# A Helical Minibinder for a Plasmid Maintenance System Killer

A histidine projected from a helix at the heart of the binding site, with nonpolar and acidic side chains nearby. It belonged to the target, the plasmid maintenance system killer protein from Bdellovibrionales, which was paired with an 86-residue minibinder.

Target sequence: MIKDFSNKLASDLYHKGSCKGLPRQYWLRAIHLLEVMDAVESFEELKRQGFPPSVRLHPLAGKRKGEWAIDIHKISGWRITFRFEQSEFVDVKVEDYH

Starting binder: NEEEEEDMVTEEEVREMAKAQARALLLKVRREFREDKEGKKSLREIAEENLERIRGLDMGRSKKSTPFAKLLAALLRKLVEEYLAQ

Here is the predicted structure of the unmutated complex.
């Protein structure tokens, strides 16, 4: 389950189905990934979803250690990042890595 | 053509994403059914409510269900029936 969002882009996508900043062609996939994150009851359930390889769930390193990412669109660098704490996804945000 | 490159998500990837969301939705539906202590809604009714909510998020401005939303609905309904048959 998602506890909170740390940017307006992710929050608007999830609650309104629209946002500013993310190219429109990626909205549908971003919304679906956020909905899956809210629906699962644990991180292990997220890992077991059998996502295609392009979703690429992975931990972040360095200054972002403790955060995880899944790709919205690999080539463009758009992704969802989050932490997992107390059985919930926290600080969920959508960002352009490049 | 550039539009084809922007649609790098294959038909197989679309199907796998719909399967993943359908499985996750079944978990949410089962949780909501378990938490309904008064037993007022069937598992099927809860599933349909979740599909209606997802359609609203998916196509907030659209008047038509997308092919993805239709596939998701079919998959969730199938999973609900399979779960109930166990």
């Amino acid at each position: 389950m998602i506890k909170d969002f740390s940017n307006k882009l992710a929050s608007d996508l999830y609650h309104k189905g629209s946002c500013k900043g993310l190219p429109r062609q990626y909205w549908l996939r971003a919304i679906h990934l956020l909905e899956v994150m809210d629906a699962v009851e644990s991180f292990e359930e997220l890992k077991r979803q059998g996502f295609p390889p392009s979703v690429r769930l992975h931990p972040l390193a360095g200054k972002r250690k403790g955060e995880w990412a899944i790709d919205i669109h690999k080539i463009s660098g758009w992704r969802i990042t989050f932490r997992f704490e107390q059985s919930e996804f926290v600080d969920v945000k959508v960002e352009d890595y490049h | 053509n550039e539009e084809e490159e922007e649609d790098m998500v294959t038909e197989e990837e679309v199907r796998e994403m719909a399967k993943a969301q359908a499985r996750a939705l079944l978990l949410k539906v089962r949780r909501e059914f378990r938490e309904d202590k008064e037993g007022k809604k069937s598992l099927r009714e809860i599933a349909e409510e979740n599909l209606e909510r997802i359609r609203g998020l998916d196509m907030g401005r659209s008047k038509k269900s997308t092919p993805f939303a239709k596939l998701l609905a079919a998959l969730l309904r199938k999973l609900v029936e399979e779960y109930l048959a166990q």

All structures and binding effects described here were computed and would need confirmation by experiment.

The binder's first helix ran across that histidine, target His32, and toward target Asp38 and Glu41. Its second helix lay against target Leu28, Ile31 and Glu35, and its third also reached His32. Each mutant was made from the best design so far and compared with it.

## Contacts along the three helices

The L27Y/K28I/I54N change was predicted to hurt binding. Binder Lys28 had formed a salt bridge with target Asp38, while binder Leu27 and Ile54 had rested against target Glu45 and Glu35. The mutant could not be placed reliably, so the lost charge pair was only a plausible cause.

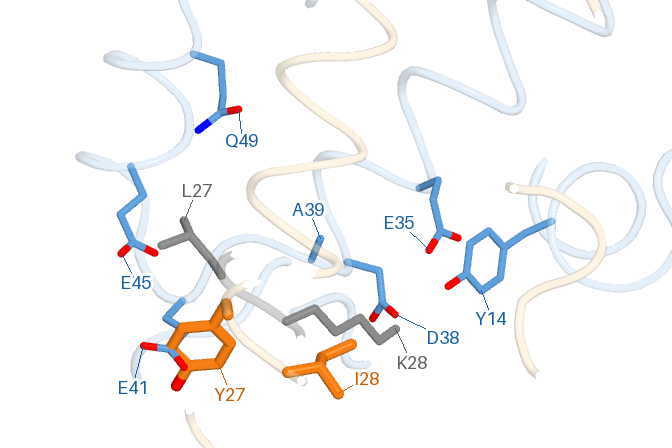
K28I and L27Y are overlaid on the earlier pose near target Asp38, Ala39 and Glu45, with old side chains gray, new ones orange and target residues blue. Only one of the repeated predictions is pictured each time, with dashes for its possible hydrogen bonds; only those that persist from model to model count as bonds in the text.

The R53L/F68V mutant was computed to engage the target less strongly than the starting design did. Binder Arg53 had paired with target Glu35, and binder Phe68 had lain against target His32. No dependable structure emerged, but leucine offered no charge and valine much less surface.

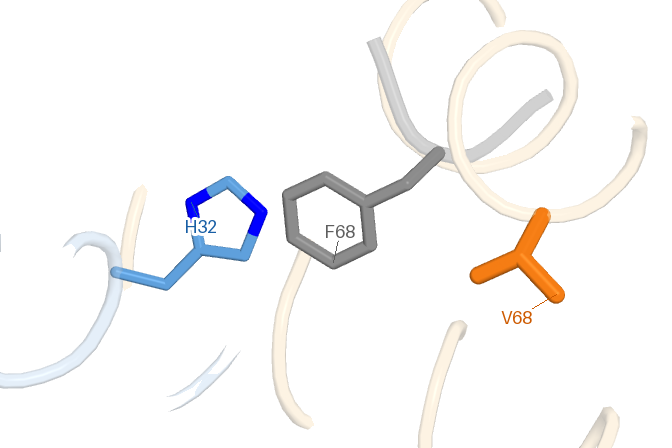
F68V is overlaid on the earlier pose beside target His32.

For R34L/D58P/R61E, predicted binding worsened. Binder Arg61 had sat near the like-charged target Arg24, so a glutamate might have eased repulsion. However, binder Arg34 had bridged to target Glu41, and a proline replacing binder Asp58, beside target Leu28, risked distorting the second helix. The model was too uncertain to separate these effects.

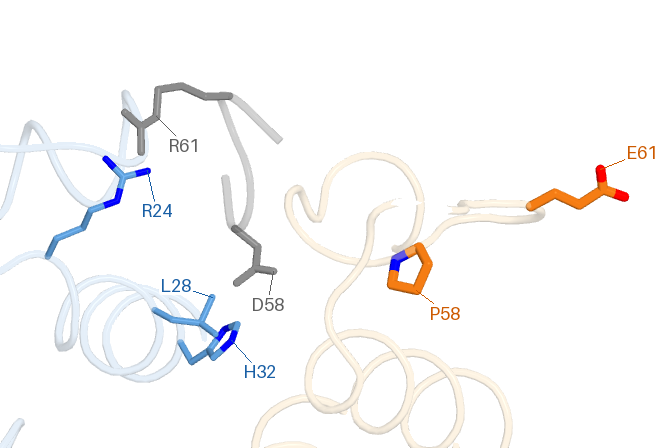
D58P and R61E are superimposed on the earlier pose near target Arg24, Leu28 and His32.

The M8L/R23P/L25F change hurt modelled binding. Binder Met8 and Leu25 had only grazed the target, whereas binder Arg23 had donated a hydrogen bond to the backbone of target Gln49. Proline could not supply that bond and may have kinked the first helix, although the new arrangement was unresolved.

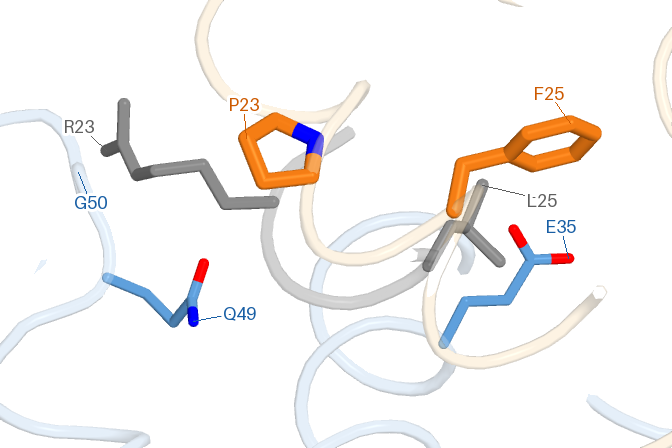
R23P and L25F appear with target Glu35, Gln49 and Gly50.

## Around target Tyr14 and Glu35

The E6G/L57K mutant was predicted to engage the target far more strongly than the starting design did, and became the best design so far. Binder position 6, in a loop, made no lasting contact before or after. Binder Leu57 had leaned on target Ile31; the lysine instead formed a salt bridge with target Glu35, hydrogen-bonded to the backbone of target Tyr14 and touched target Gly17. Binder Phe68 also gained contact with target Leu28. The likeliest explanation was that lysine's long, flexible chain placed its amino group where it could serve both a carboxylate and a backbone carbonyl.

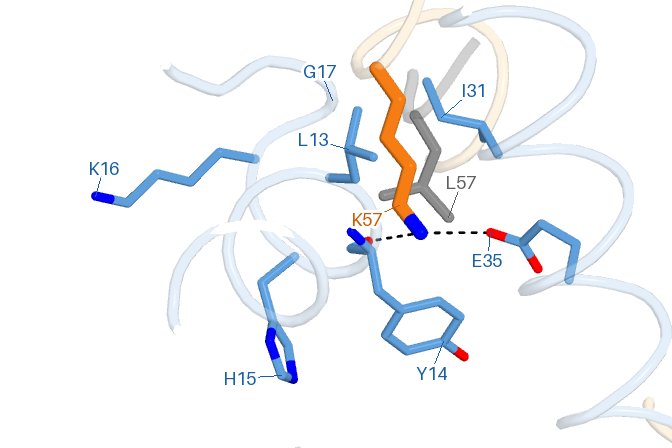
L57K is shown among target Tyr14, Gly17, Ile31 and Glu35.

With Q21T/K57L, computed binding worsened sharply. The restored leucine touched target Lys16, Gly17 and Ile31 but made none of lysine's polar bonds. Binder Gln21 had hydrogen-bonded to target His32, which the shorter threonine scarcely reached. Elsewhere, binder Lys28 gained a bridge to target Glu35, while binder Arg31 lost its bridge to target Glu41. Either replacement could have contributed.

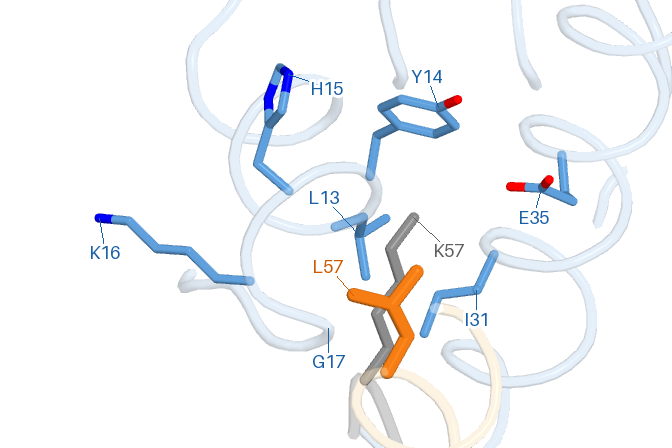
K57L is shown with target Lys16, Gly17, Ile31 and Glu35.

The E13R/K28Y/K57H change was predicted to hurt binding badly. Binder Glu13, Lys28 and Lys57 had formed salt bridges with target Arg29, Asp38 and Glu35, respectively. The complex was poorly defined, but reversing one charge and largely removing the others presumably spoiled this complementarity.

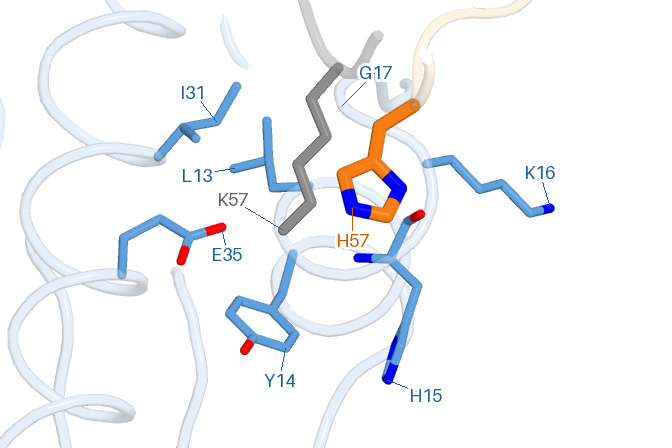
K57H is overlaid on the earlier pose near target Tyr14, Gly17 and Glu35.

## The flanks of the site and the binder's opening loop

The E13N/R53D/F68Y mutant was expected to bind far less strongly than the best design so far. Its placement was uncertain. Asparagine lacked the charge with which binder Glu13 had met target Arg29, and aspartate at binder position 53 may have repelled target Glu35. Tyrosine added a hydroxyl to the ring that had contacted target Leu28.

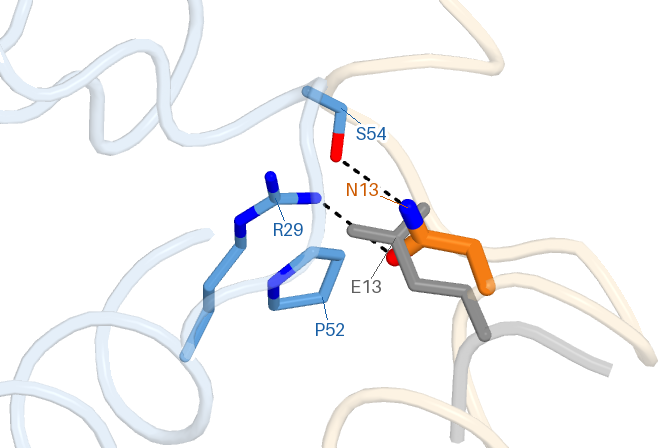
E13N appears with target Arg29, Pro52 and Ser54.

For E5R/L25V, predicted binding fell steeply. Binder Glu5 had no stable partner, binder Leu25 had only brushed target Ala39, and the mutant yielded no trustworthy complex. The contacts did not explain the loss.

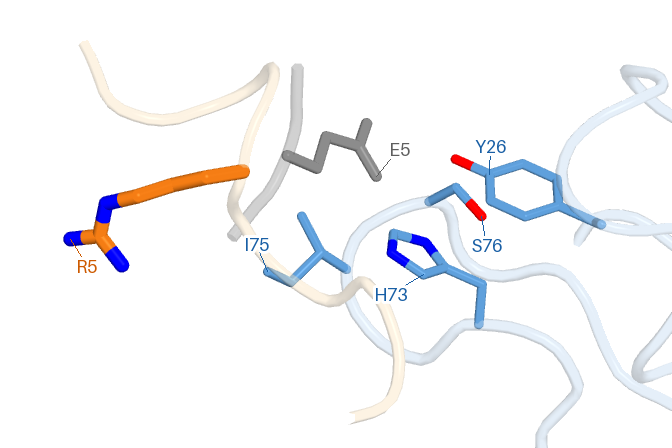
E5R is superimposed on the earlier pose near target Tyr26, His73, Ile75 and Ser76.

The E5Q/D7T/K57H change greatly hurt computed binding. Binder His57 stayed against target Gly17 and hydrogen-bonded to the backbone of target His15 instead of Tyr14, but made no bridge to target Glu35. Being shorter and mostly neutral, histidine was probably a poor substitute for lysine. In the loop, binder position 5 remained unengaged, but Thr7 lost the aspartate's contact with target His73, another possible cost.

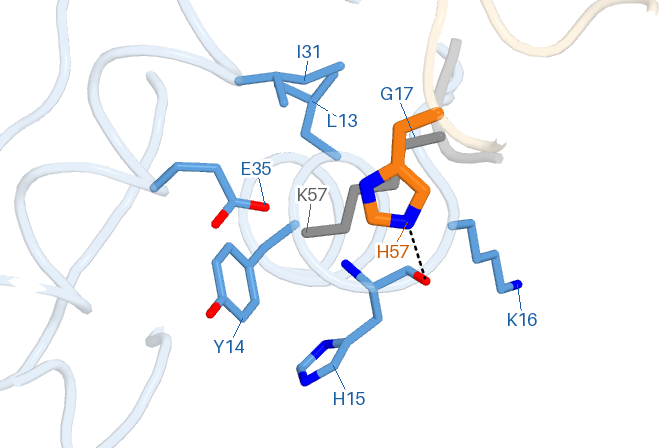
K57H is shown with target Tyr14, His15, Gly17 and Glu35.

## The face of the first helix

The L27P/R31Q mutant was modelled as engaging the target far less strongly than the best design so far. Binder Arg31 had touched target Met1, bridged to target Glu41 and hydrogen-bonded to the backbones of target Asp38 and Ala39. Those carbonyls, at the end of a helix, suited a positive donor. Although no reliable geometry emerged, glutamine probably could not sustain this network, and proline at the lightly engaged binder position 27 may have disrupted the first helix.

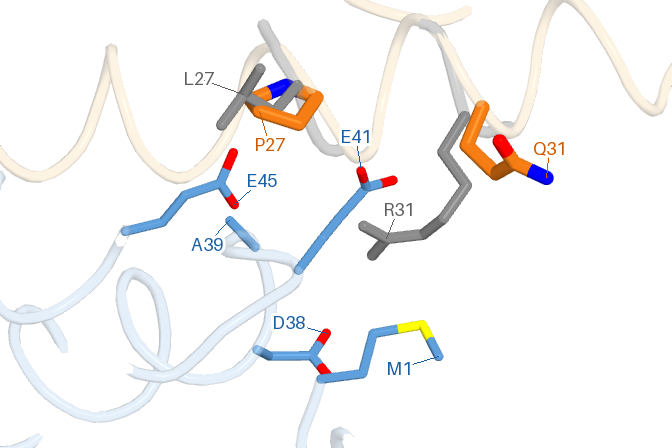
R31Q and L27P are overlaid on the earlier pose near target Met1, Asp38, Ala39, Glu41 and Glu45.

With Q21E/L25A/R31M, predicted binding became much worse. Methionine lacked the charge and hydrogen-bond donors of binder Arg31, and replacing binder Gln21 put an acid where it might repel target Glu35. Alanine shortened a side chain that had skimmed target Ala39. The new contacts could not be established.

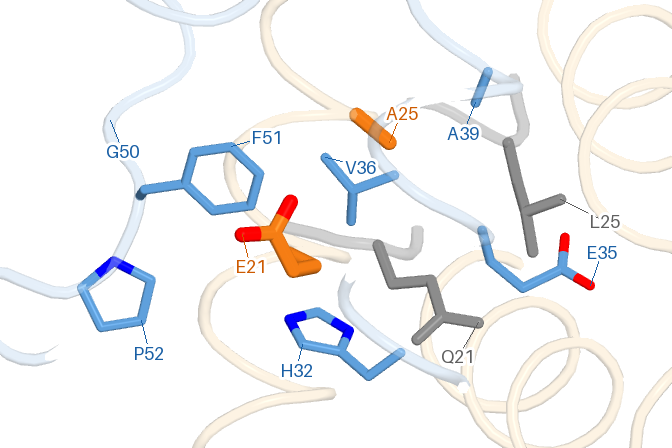
Q21E and L25A appear with target His32, Glu35, Val36 and Ala39.

The D7E/M17F change hurt modelled binding. Binder Glu7 retained contact with target His73 and added Ile75. Binder Met17 had lain against target Arg29 and His32; phenylalanine kept His32 and reached target Phe51, Pro52 and Val55, while binder Phe68 parted from target Leu28. The rigid ring may have gained local contact at the expense of fit elsewhere.

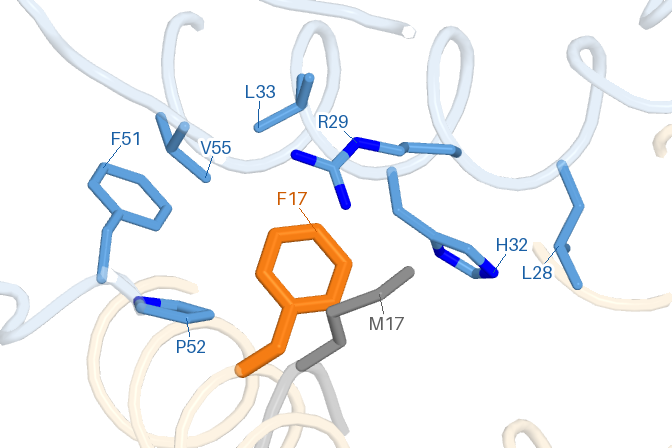
M17F is shown among target Arg29, His32, Phe51, Pro52 and Val55.

The D7E/A24S/R53S mutant was predicted to hold the target far less strongly than the best design so far. Binder Ala24 had nestled against target Val36, a nonpolar setting less suited to serine, and binder Arg53 had paired with target Glu35. Without a dependable structure, neither loss could be separated from the loop replacement.

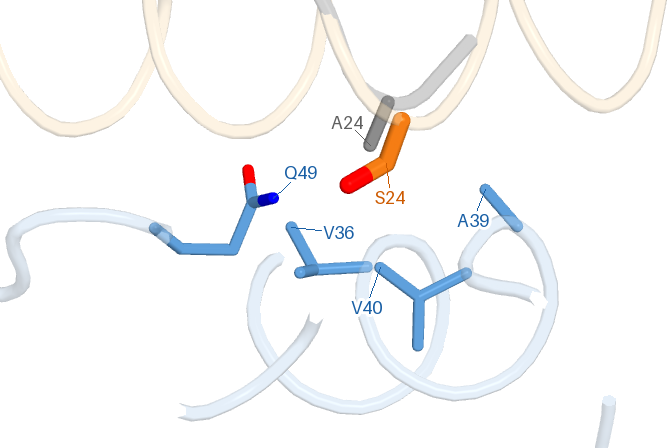
A24S is superimposed on the earlier pose near target Val36, Ala39, Val40 and Gln49.

For M8I/T10S/A20T, computed binding improved, and all three replacements were carried forward. Binder Met8 had made only glancing contact with target Gln25 and His73, whereas isoleucine settled against target Gln25 and Tyr26. Binder Ala20 had just reached target Gln49; threonine met target His32, Gln49 and Phe51. Binder position 10 remained unengaged, and binder Arg61 no longer sat close to the charge of target Arg24. The compact, branched side chains plausibly filled gaps, although neither was tested alone.

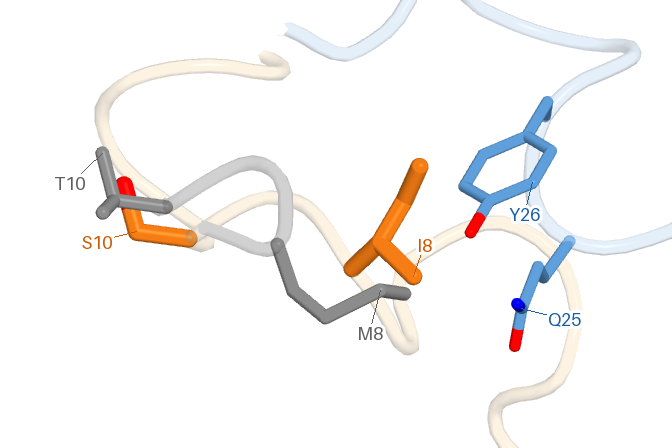
M8I and T10S appear with target Gln25 and Tyr26.

## Outer positions and the interface rim

The E49A/G56K/S65V change helped predicted binding, and this mutant became the best design so far. None of these binder positions, in the second helix and the following loop, had a steady target partner before or after. Binder Arg61 gained a backbone hydrogen bond with target Arg24. An indirect adjustment was possible, but direct contacts did not account for the gain.

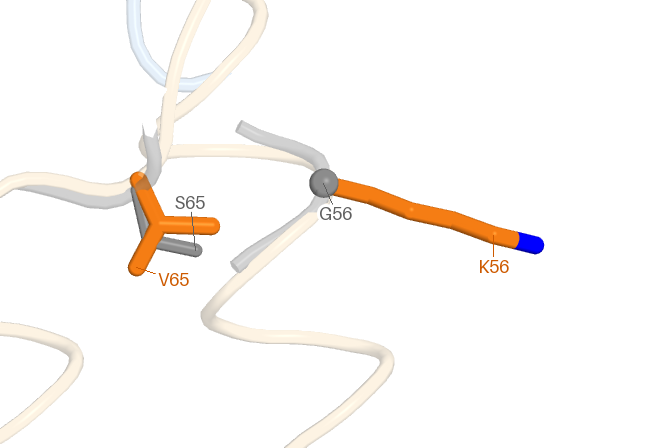
S65V and G56K are shown with no target residue near enough to draw.

The A24M/R53I/R61Y mutant was computed to engage the target far less strongly than the best design so far. Binder Met24 met target Ala39 and Gln49 instead of Val36, which binder Gln21 also lost, suggesting crowding. Binder Ile53 gave up the bridge to target Glu35, and binder Tyr61 kept none of arginine's contacts with target Arg24, Trp27 and Leu28. A new hydrogen bond from binder Lys28 to target Tyr14 evidently did not compensate.

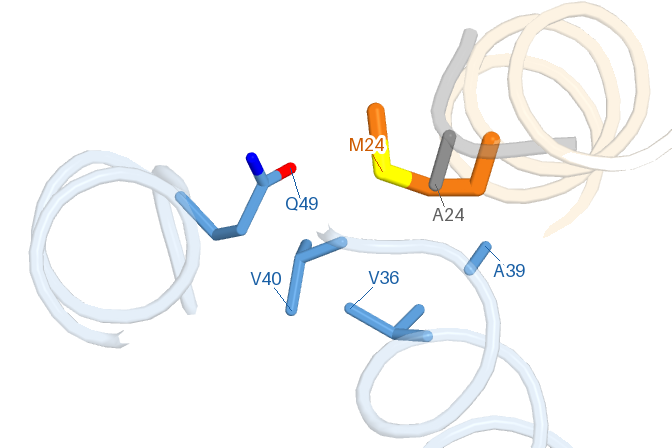
A24M is shown with target Val36, Ala39, Val40 and Gln49.

With D7Q/L27Y/R34K, predicted binding worsened. Binder position 7 remained marginal, and binder Tyr27 rested on target Glu45 as leucine had. Binder Lys34, however, did not keep arginine's bridge to target Glu41, and binder Arg31 lost its bridge there too. Arginine's reach and broad guanidinium group may have mattered as well as its charge.

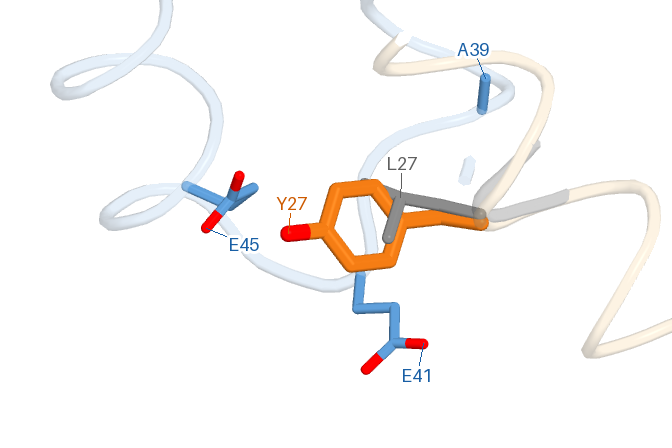
L27Y appears with target Ala39, Glu41 and Glu45.

The N1Q/E13I/K28R change hurt computed binding. The binder's first residue remained free, while binder Arg28 preserved lysine's contacts with target Asp38 and Ala39 and added a hydrogen bond to target Tyr14. Binder Ile13 merely grazed target Arg29, making the lost salt bridge there the likeliest cause.

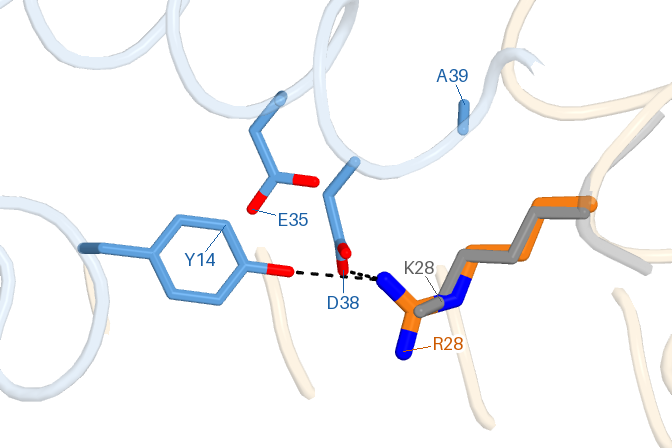
K28R is shown with target Tyr14, Glu35, Asp38 and Ala39.

## The interface as a whole

The best design overall carried E6G/M8I/T10S/A20T/E49A/G56K/L57K/S65V. Its interface was modelled with confidence, and its predicted binding was far better than that of the starting design.

Final binder: NEEEEGDIVSEEEVREMAKTQARALLLKVRREFREDKEGKKSLREIAEANLERIRKKDMGRSKKVTPFAKLLAALLRKLVEEYLAQ

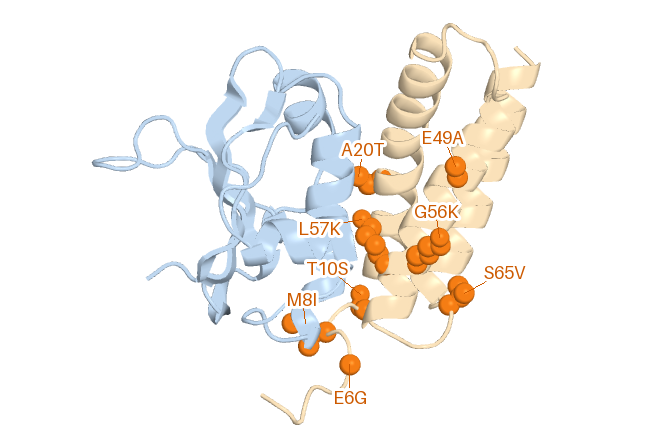
The final complex is shown with the target pale blue, the binder pale orange and the replaced side chains as orange spheres.

Because replacements always came in groups, the preferences of individual positions remained inferences. The predictions favored long, positive binder side chains facing the target's acids: Arg53 and Lys57 for target Glu35, Lys28 for target Asp38, and Arg31 and Arg34 for target Glu41. Binder Lys57 and Arg31 also bonded to the target's backbone, and binder Glu13 supplied the opposite charge for target Arg29.

Around target His32 and Val36, the predictions favored a close fit from the binder's flexible Met17, compact Thr20, hydrogen-bonding Gln21 and small Ala24. Binder Ile8 lay against target Gln25 and Tyr26, while binder Arg61 and Phe68 covered target Leu28. The predictions disfavored mutants that removed or reversed paired charges, put proline into a helix, or added bulk at binder positions 17 and 24, even when new contacts appeared.